# Side-chain replacements in a nanobody modelled against a glutaredoxin-like domain

The starting design was a nanobody (VHH) of 113 residues, placed against a glutaredoxin-like domain from *Corynebacterium mycetoides*. All structures and binding effects described here were computed, not measured.

Target sequence: MKNVALMVRSTCGSCDRVARQIQPVVSAAGASLELVDVDRDPEMAAEYGDRVPVVVIDGEEFACWEVDNDDLAAELAD

Starting nanobody sequence: DVQLVESGGGLVQPGGSLRLSCAASESIFSNNPMAWYRQGPGEQRELVAVITARGRTSYADSVKGRFTISRDNAKNMVYLLMSNLRPEDTAVYYCNRSKNGPWGQGTQVTVSS

Backbone model:
């Protein structure tokens, strides 16, 4: 089972939209989706904060700002 | 040691093109996403484009369709091909892995008629 983390922050207007966009694809692939607030950790804020929302799959950054659902589905089917 | 070296900037007319290069140390580059940032006169540094270790790209809306980021993992190089340049693209351009790292000197891009 792959684990998808969406790096977000409370000030990010598009983060909720992207979370809703990818949830069906993640669920259909049998993967987990976790939203991670980068502001809980200064190192995460420095790493991801300028790029939220960031899709991270099993610890590897997949995409930031926007994500294509077909690309995501293909990556998760791997 | 110098860990990031940007090059390829210059003076160009509106509508012109430039290709920027970034040589990065292994510790900054390897298995990390890489990005280009820019800082215009009197402005804050802003993220322009990101490329993941596997080659997936993302762009700021202001440059989408005009800029292309790429990387050469064998050479630890990152590139930014800039096309159809506009005066608002005038800035010092920097590459980095988006996290806690030193910044290079950057490379100046000036778009002016």
């Amino acid at each position: 089972m792959k684990n998808v983390a969406l790096m977000v922050r409370s000030t990010c207007g598009s983060c909720d939209r992207v979370a809703r966009q990818i949830q069906p694809v993640v669920s259909a692939a049998g993967a987990s989706l976790e939203l991670v607030d980068v502001d809980r950790d200064p190192e995460m804020a420095a790493e991801y904060g300028d790029r939220v929302p960031v899709v991270v799959i099993d610890g590897e950054e997949f995409a930031c700002w926007e994500v294509d659902n077909d690309d995501l589905a293909a990556e998760l089917a791997d | 040691d110098v860990q990031l070296v940007e090059s390829g900037g210059g003076l160009v007319q509106p509508g012109g093109s430039l290709r920027l290069s970034c040589a990065a140390s292994e510790s900054i580059f390897s298995n990390n996403p890489m990005a280009w940032y820019r800082q215009g006169p009197g402005e804050q540094r802003e993220l322009v484009a990101v490329i993941t270790a596997r080659g997936r790209t993302s762009y700021a809306d202001s440059v989408k369709g005009r800029f292309t980021i790429s990387r050469d993992n064998a050479k630890n190089m990152v590139y930014l091909l800039m096309s159809n340049l506009r005066p608002e693209d005038t800035a010092v351009y920097y590459c980095n892995r988006s996290k806690n790292g030193p910044w290079g000197q950057g490379t100046q891009v000036t778009v002016s008629s």

Residues are numbered sequentially along each chain, without an antibody numbering scheme.

The nanobody lay across the target's E60–C64 strand segment and the neighbouring loops and helices. From CDR2, V50 rested on target R51 and C64, T52 on E61, and R54 on E60, while S58 hydrogen-bonded to the backbone of C64. Binder R54 and R56 formed salt bridges with the helix residues E75 and D71, and R56 also lay against F62. P33 of CDR1 met target E61. In the framework, L47 touched target R51 and W65, and A60 touched W65. In CDR3, R97 paired with target E47, and S98 hydrogen-bonded to R51.

Each design was built from, and compared with, the best one so far, called the baseline.

## A53→R/S98→D

In a word, the prediction for A53→R/S98→D was "better". In CDR2, A53 had only grazed target E60, whereas arginine reached it to form a salt bridge. In CDR3, D98 gave up serine's hydrogen bond to target R51 and settled against E47, despite their like charges. Binder K99 gained a backbone hydrogen bond with A46, L47 reached D50, and R54 left E60.

The new salt bridge plausibly helped, but neither replacement was tested alone. Both were carried forward.

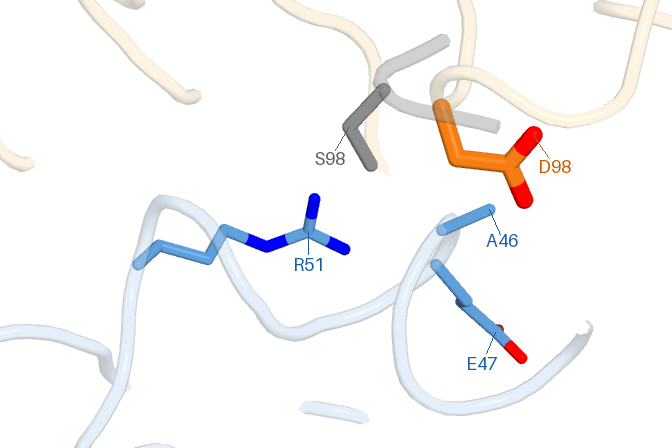
S98→D near target A46, E47 and R51, with the old side chain gray, the new one orange and target residues blue, as in all close-ups. In every panel, a dashed line is a polar contact in that particular model; the text goes by what most predictions agree on, which may be fewer bonds.

## D98→K

According to the model, D98→K probably lowered affinity. Lysine still lay against target E47 and removed the like-charge pairing, but formed no salt bridge there. The pose shifted: binder R53 gained salt bridges with E75 and D78, and T52 moved from E61 to A63, while L47 lost D50 and V50 lost R51. The rearrangement may have cost more than the charge reversal offered. D98 was retained.

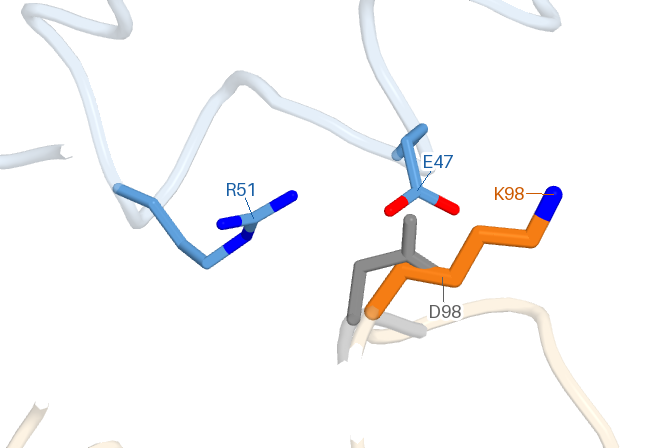
D98→K near target E47 and R51, with the old binder laid onto the new pose.

## T52→I

Set against the baseline, T52→I was predicted to bind much more weakly. Isoleucine kept this CDR2 position's contact with target E61 and added one with F62, so the contacts do not explain the loss. One possibility is that threonine's small, polar side chain suits the surroundings of a glutamate better than a hydrocarbon does. The replacement was dropped.

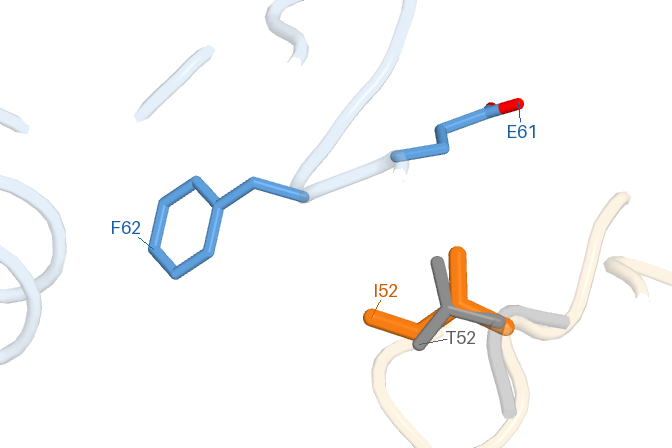
T52→I beside target E61 and F62.

## R53→H/K99→F

The predicted change in binding for R53→H/K99→F was a large decrease, and the model could not place the nanobody reliably. In the baseline, R53 paired with target E60, while K99 in CDR3 lay against A46 and formed a salt bridge with D50. Phenylalanine is uncharged and histidine mostly so, which suggests that both pairings were forfeited, although their shares of the loss are unknown. Neither replacement was kept.

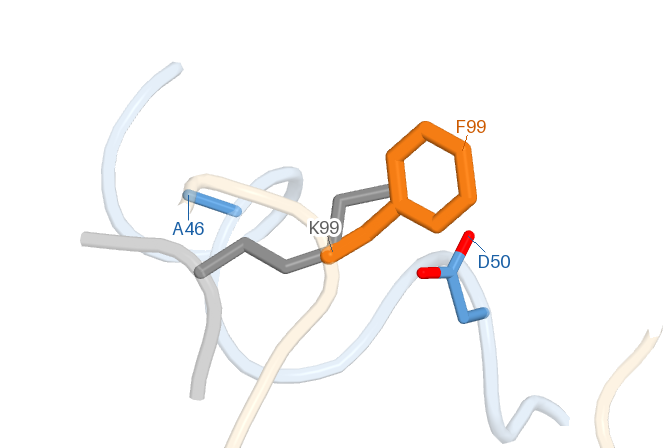
K99→F with target A46 and D50.

## P33→L/S58→E/D98→E

The computed verdict on P33→L/S58→E/D98→E was "much worse". L33 kept proline's contact with target E61 and added A63. E58 lay against the acidic E66, having lost serine's hydrogen bond to the C64 backbone and its contact with W65. E98 remained close to the like charge of E47 but no longer rested on it.

The pose moved, separating binder L47, V50 and T52 from target D50, R51 and E61, respectively. New contacts, including a salt bridge from R53 to E75, apparently did not compensate. No single replacement could be blamed, and the baseline stood.

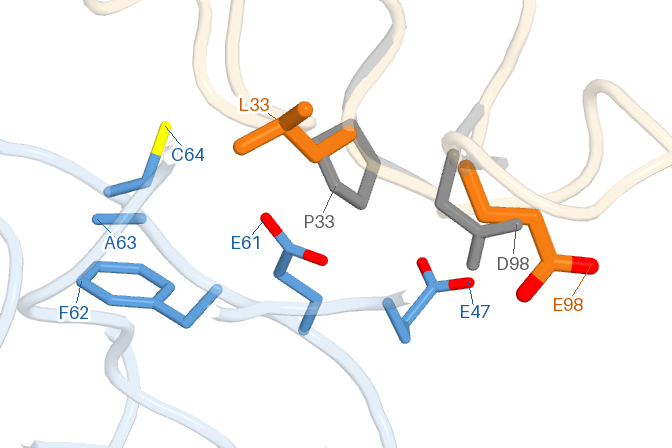
P33→L and D98→E with target E47, E61, F62, A63 and C64, the old binder laid onto the new pose.

## N31→G/Y59→I/K99→R

The model indicated that N31→G/Y59→I/K99→R probably raised affinity. Position 31 in CDR1 had no lasting target contact before or after, and position 59 in CDR2 only brushed W65 in either form. R99 reproduced lysine's interactions: the backbone hydrogen bond with target A46, packing against A46 and D50, and the salt bridge to D50.

Arginine's guanidinium group may engage a carboxylate more favourably, but the unchanged contacts do not show where the gain arose. All three replacements entered the baseline.

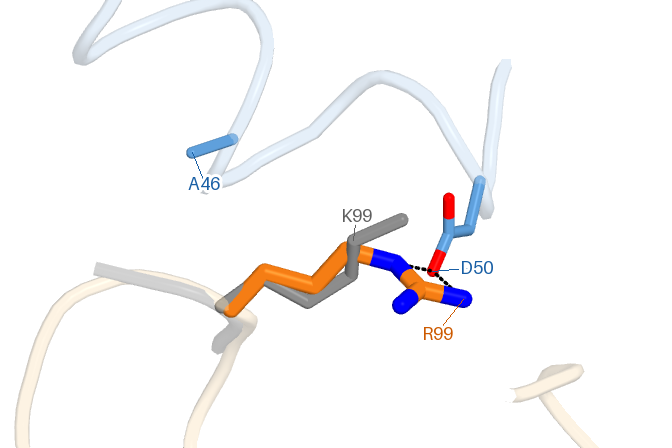
K99→R beside target A46 and D50.

## S58→Y

Relative to the baseline, S58→Y was expected to bind far less tightly, and it yielded no dependable pose. Serine had sat against target W65 with a hydrogen bond to the C64 backbone. Such a close approach to the main chain probably leaves little room for an aromatic ring, even one carrying a hydroxyl. S58 stayed.

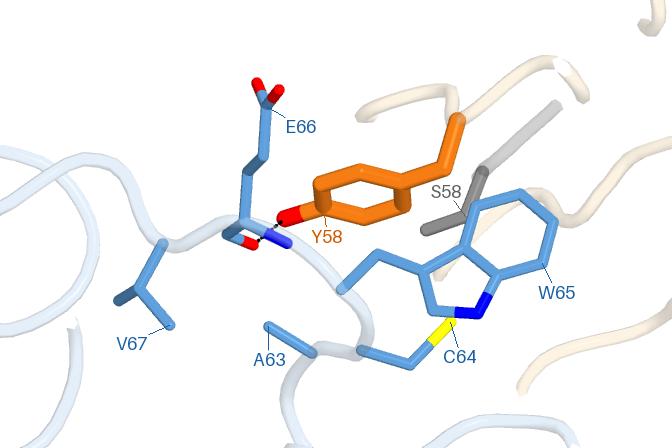
S58→Y with target A63, C64, W65, E66 and V67.

## S58→I/D98→P

For S58→I/D98→P, computed binding fell sharply, and the placement of the nanobody became uncertain. Isoleucine lacks the hydroxyl with which serine could bond to the target's C64 backbone. Proline removed the aspartate that lay against E47 and would also constrain the CDR3 backbone. Either could have disrupted the interface, and both were discarded.

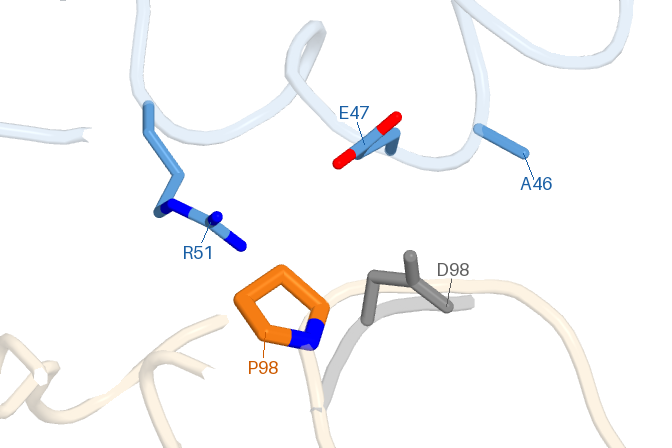
D98→P near target A46, E47 and R51, with the variant laid onto the earlier design's pose.

## R99→Y

Put briefly, the forecast for R99→Y was "far worse". No trustworthy complex emerged. Tyrosine cannot reproduce arginine's salt bridge to target D50, and its rigid ring may fit poorly beside A46. This agreed with the earlier design containing F99, but here the effect belonged to position 99 alone. Arginine was retained.

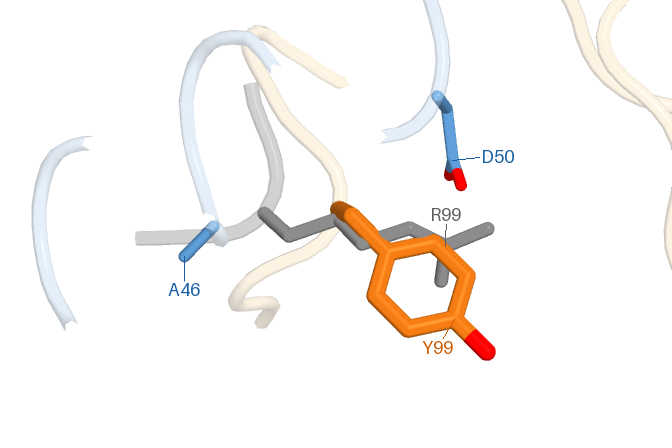
R99→Y with target A46 and D50.

## R99→A

By the model's estimate, R99→A probably reduced affinity. Alanine preserved the backbone hydrogen bond with target A46 but lost the packing against A46 and D50, along with the salt bridge. Binder S58 gained a contact with C64. The milder loss than with tyrosine suggested that a small residue still lets the loop dock, while forgoing what arginine adds. The baseline was unchanged.

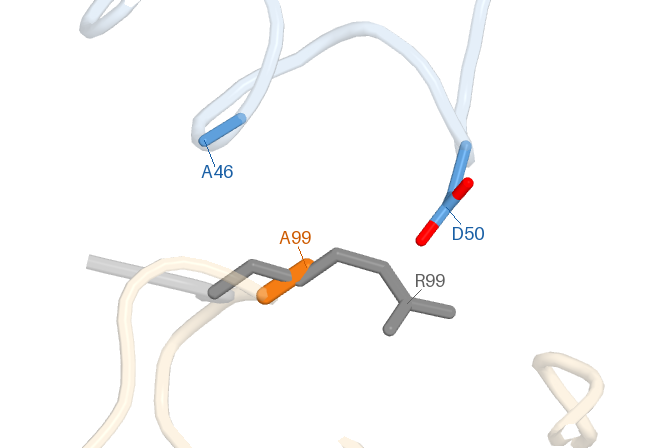
R99→A beside target A46 and D50.

## R53→L/R56→H

Compared with the baseline, R53→L/R56→H was the weaker binder in the prediction. L53 hardly reached target E60, so that salt bridge disappeared. H56 kept the hydrogen bond to the F62 backbone and the contact with A63, but lost arginine's packing against F62 and D71 and its salt bridge to D71. The result was consistent with CDR2 needing long, positive side chains to reach these acids, though it did not separate the two positions. Both arginines stayed.

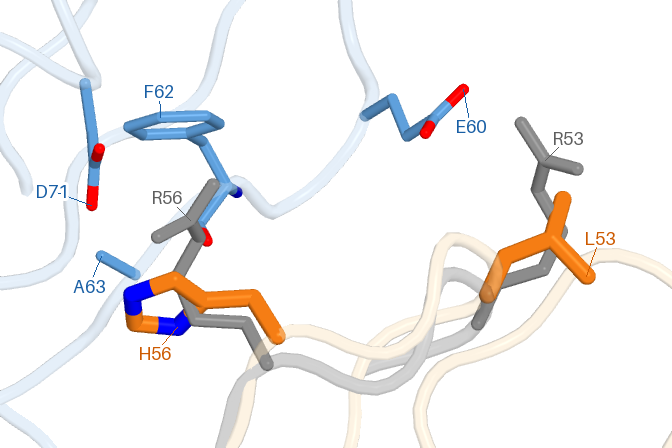
R56→H and R53→L with target E60, F62, A63 and D71.

## R99→L

The modelled effect of R99→L on binding was a decrease. Leucine held both the backbone hydrogen bond and the packing with target A46, yet lost all contact with D50. Since alanine had also fallen short, filling the space beside A46 seemed insufficient without a positive group to meet D50. R99 was again kept.

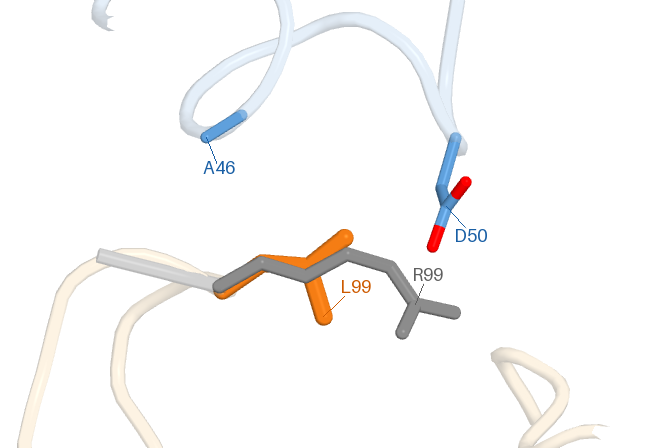
R99→L beside target A46 and D50.

## R54→S/N100→Y

In short, R54→S/N100→Y was predicted to be much worse. The model found no convincing pose. In the baseline, R54 of CDR2 formed a salt bridge with target E75, and N100 of CDR3 hydrogen-bonded to the backbone of E43. Serine cannot supply that charge, and tyrosine may be too bulky to take over asparagine's bond. The two effects could not be told apart, and neither replacement was adopted.

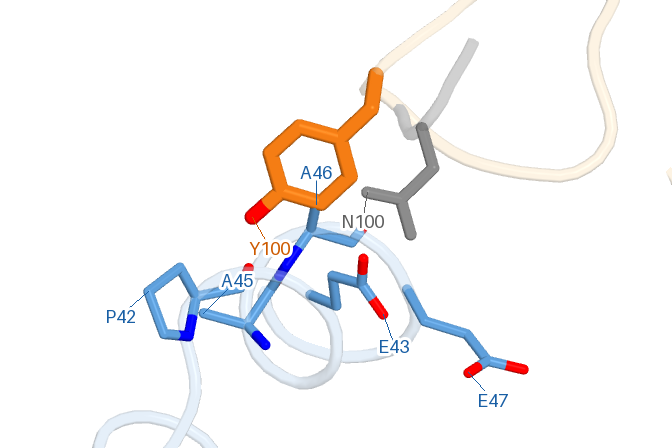
N100→Y near target P42, E43, A45, A46 and E47, with the variant laid onto the earlier design's pose.

## R56→Q/S58→P

The calculations suggested that R56→Q/S58→P greatly lowered affinity, leaving the binding mode unresolved. Glutamine lacks the charge with which R56 paired with target D71. Proline has neither a hydroxyl nor a backbone NH to offer C64, and could distort this stretch of CDR2. Both baseline residues had bonded to the target's main chain, so the pair may have loosened the hold on that strand. The design was set aside.

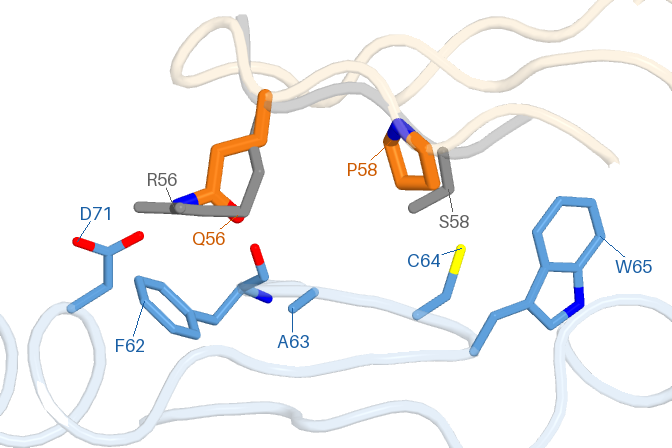
R56→Q and S58→P with target F62, A63, C64, W65 and D71.

## R56→K/S58→R

Next to the baseline, R56→K/S58→R was computed to bind far more weakly, with no reliable pose. Lysine preserved the charge that had faced target D71, but not the guanidinium group, which offers more hydrogen bonds. Arginine put a long side chain where serine had fitted against C64 and W65. Crowding at position 58 would match the S58→Y result, though K56 may also have contributed. Neither was carried forward.

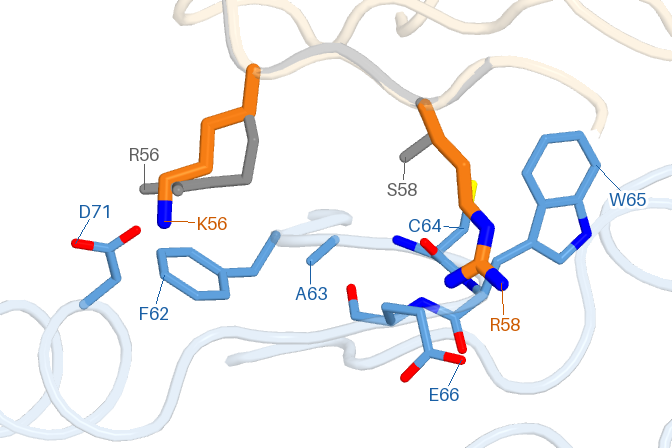
S58→R and R56→K with target F62, A63, C64, W65, E66 and D71, the variant laid onto the earlier design's pose.

## G101→A

The predicted change in binding for G101→A was a large increase. Neither glycine nor alanine at this CDR3 position made steady contact with the target, and binder R97 even lost its salt bridge with E47, so the contacts do not account for the gain. Alanine allows fewer backbone conformations than glycine and may have steadied the loop in a shape suited to binding. This design became the baseline.

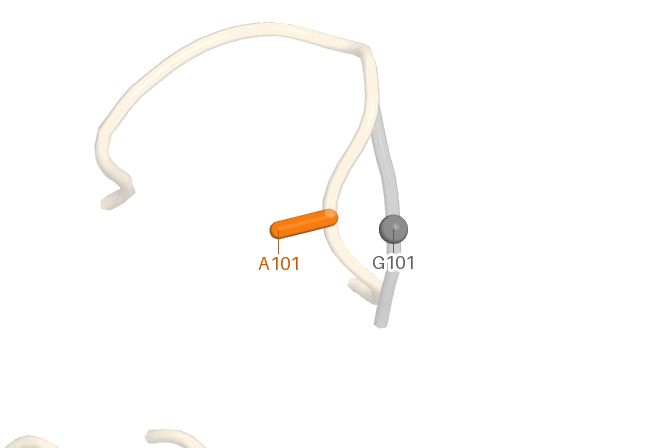
G101→A, with no target residue close enough to be drawn.

## V50→Y/T52→A/R53→K

Summed up, the prediction for V50→Y/T52→A/R53→K was "far worse". The nanobody could not be positioned with confidence. Tyrosine may have overfilled the space that valine occupied against target R51 and C64. Alanine offered less surface to E61 than threonine, while lysine could in principle still have paired with E60. The cause could not be narrowed to one replacement, and all three were dropped.

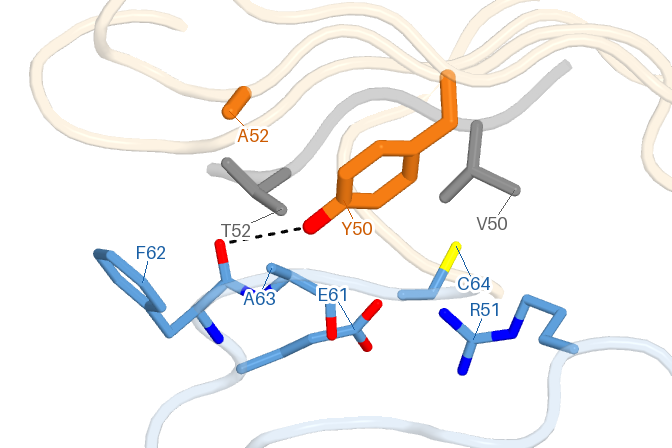
V50→Y and T52→A with target R51, E61, F62, A63 and C64.

## T52→V/D98→V

In the model, T52→V/D98→V probably weakened binding substantially. V52 still touched target E61, and V98 lay against R51 instead of E47. Binder R99 gained a salt bridge with E47 and S58 a contact with C64. However, L47 lost D50, V50 lost R51, and R97 lost its backbone hydrogen bond to R51.

Valine resembles threonine without the hydroxyl, so the result echoed T52→I, but V98 may equally have disturbed the contacts around target R51. The baseline was retained.

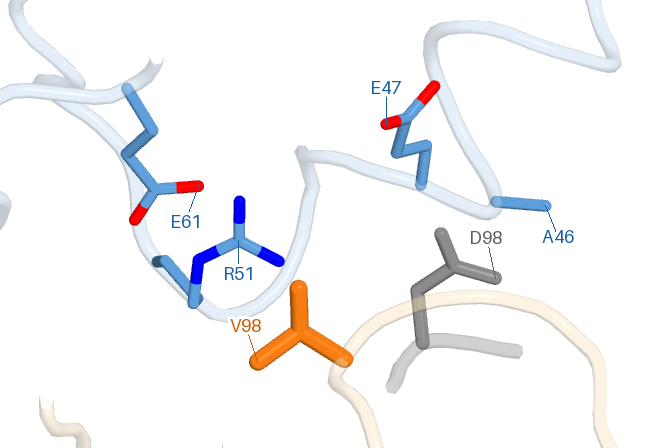
D98→V near target A46, E47, R51 and E61.

## The resulting design

The best design overall carried N31→G/A53→R/Y59→I/S98→D/K99→R/G101→A. It was predicted to bind far better than the starting nanobody, and its interface was modelled with confidence.

Final nanobody sequence: DVQLVESGGGLVQPGGSLRLSCAASESIFSGNPMAWYRQGPGEQRELVAVITRRGRTSIADSVKGRFTISRDNAKNMVYLLMSNLRPEDTAVYYCNRDRNAPWGQGTQVTVSS

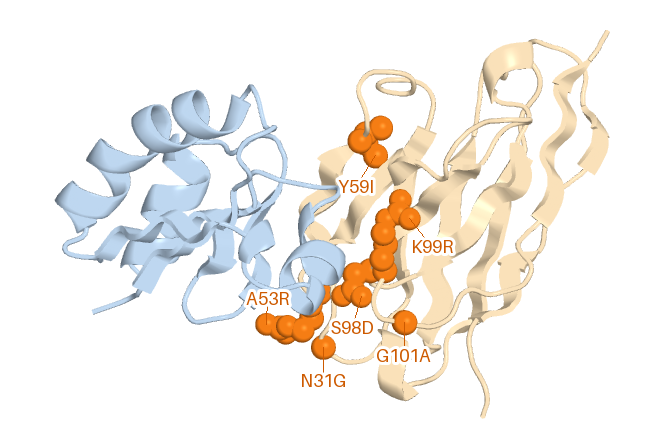
The whole final complex, with the target pale blue, the binder pale orange and the side chains that differ from the start as orange spheres.

## What the predictions favour at this site

The predictions favoured long, positive side chains facing particular target acids: binder R53 with E60, R54 with E75, R56 with D71, and R99 with D50. The evidence was clearest at position 99, where alanine and leucine lowered predicted affinity and tyrosine lowered it greatly. The CDR2 arginines were only replaced in combinations, so their individual importance is less certain.

Along the target strand, small polar residues were preferred: T52 against E61, and S58 at the backbone of C64. Every design that altered either fared much worse, and bulkier residues there are best avoided. Compact nonpolar residues completed the surface, with P33 on E61, V50 on R51 and C64, and the framework's L47 and A60 on W65.

In CDR3, the favoured arrangement hydrogen-bonded to target R51 through the backbone of R97, and to the target's main chain through R99 at A46 and N100 at E43. Alanine was strongly preferred to glycine at position 101, despite making no steady contact. Positive charge was not favoured everywhere: aspartate outperformed lysine at position 98, even beside E47. The predictions thus argue against replacements that add a local contact or charge at the cost of the packing around target D50 and R51.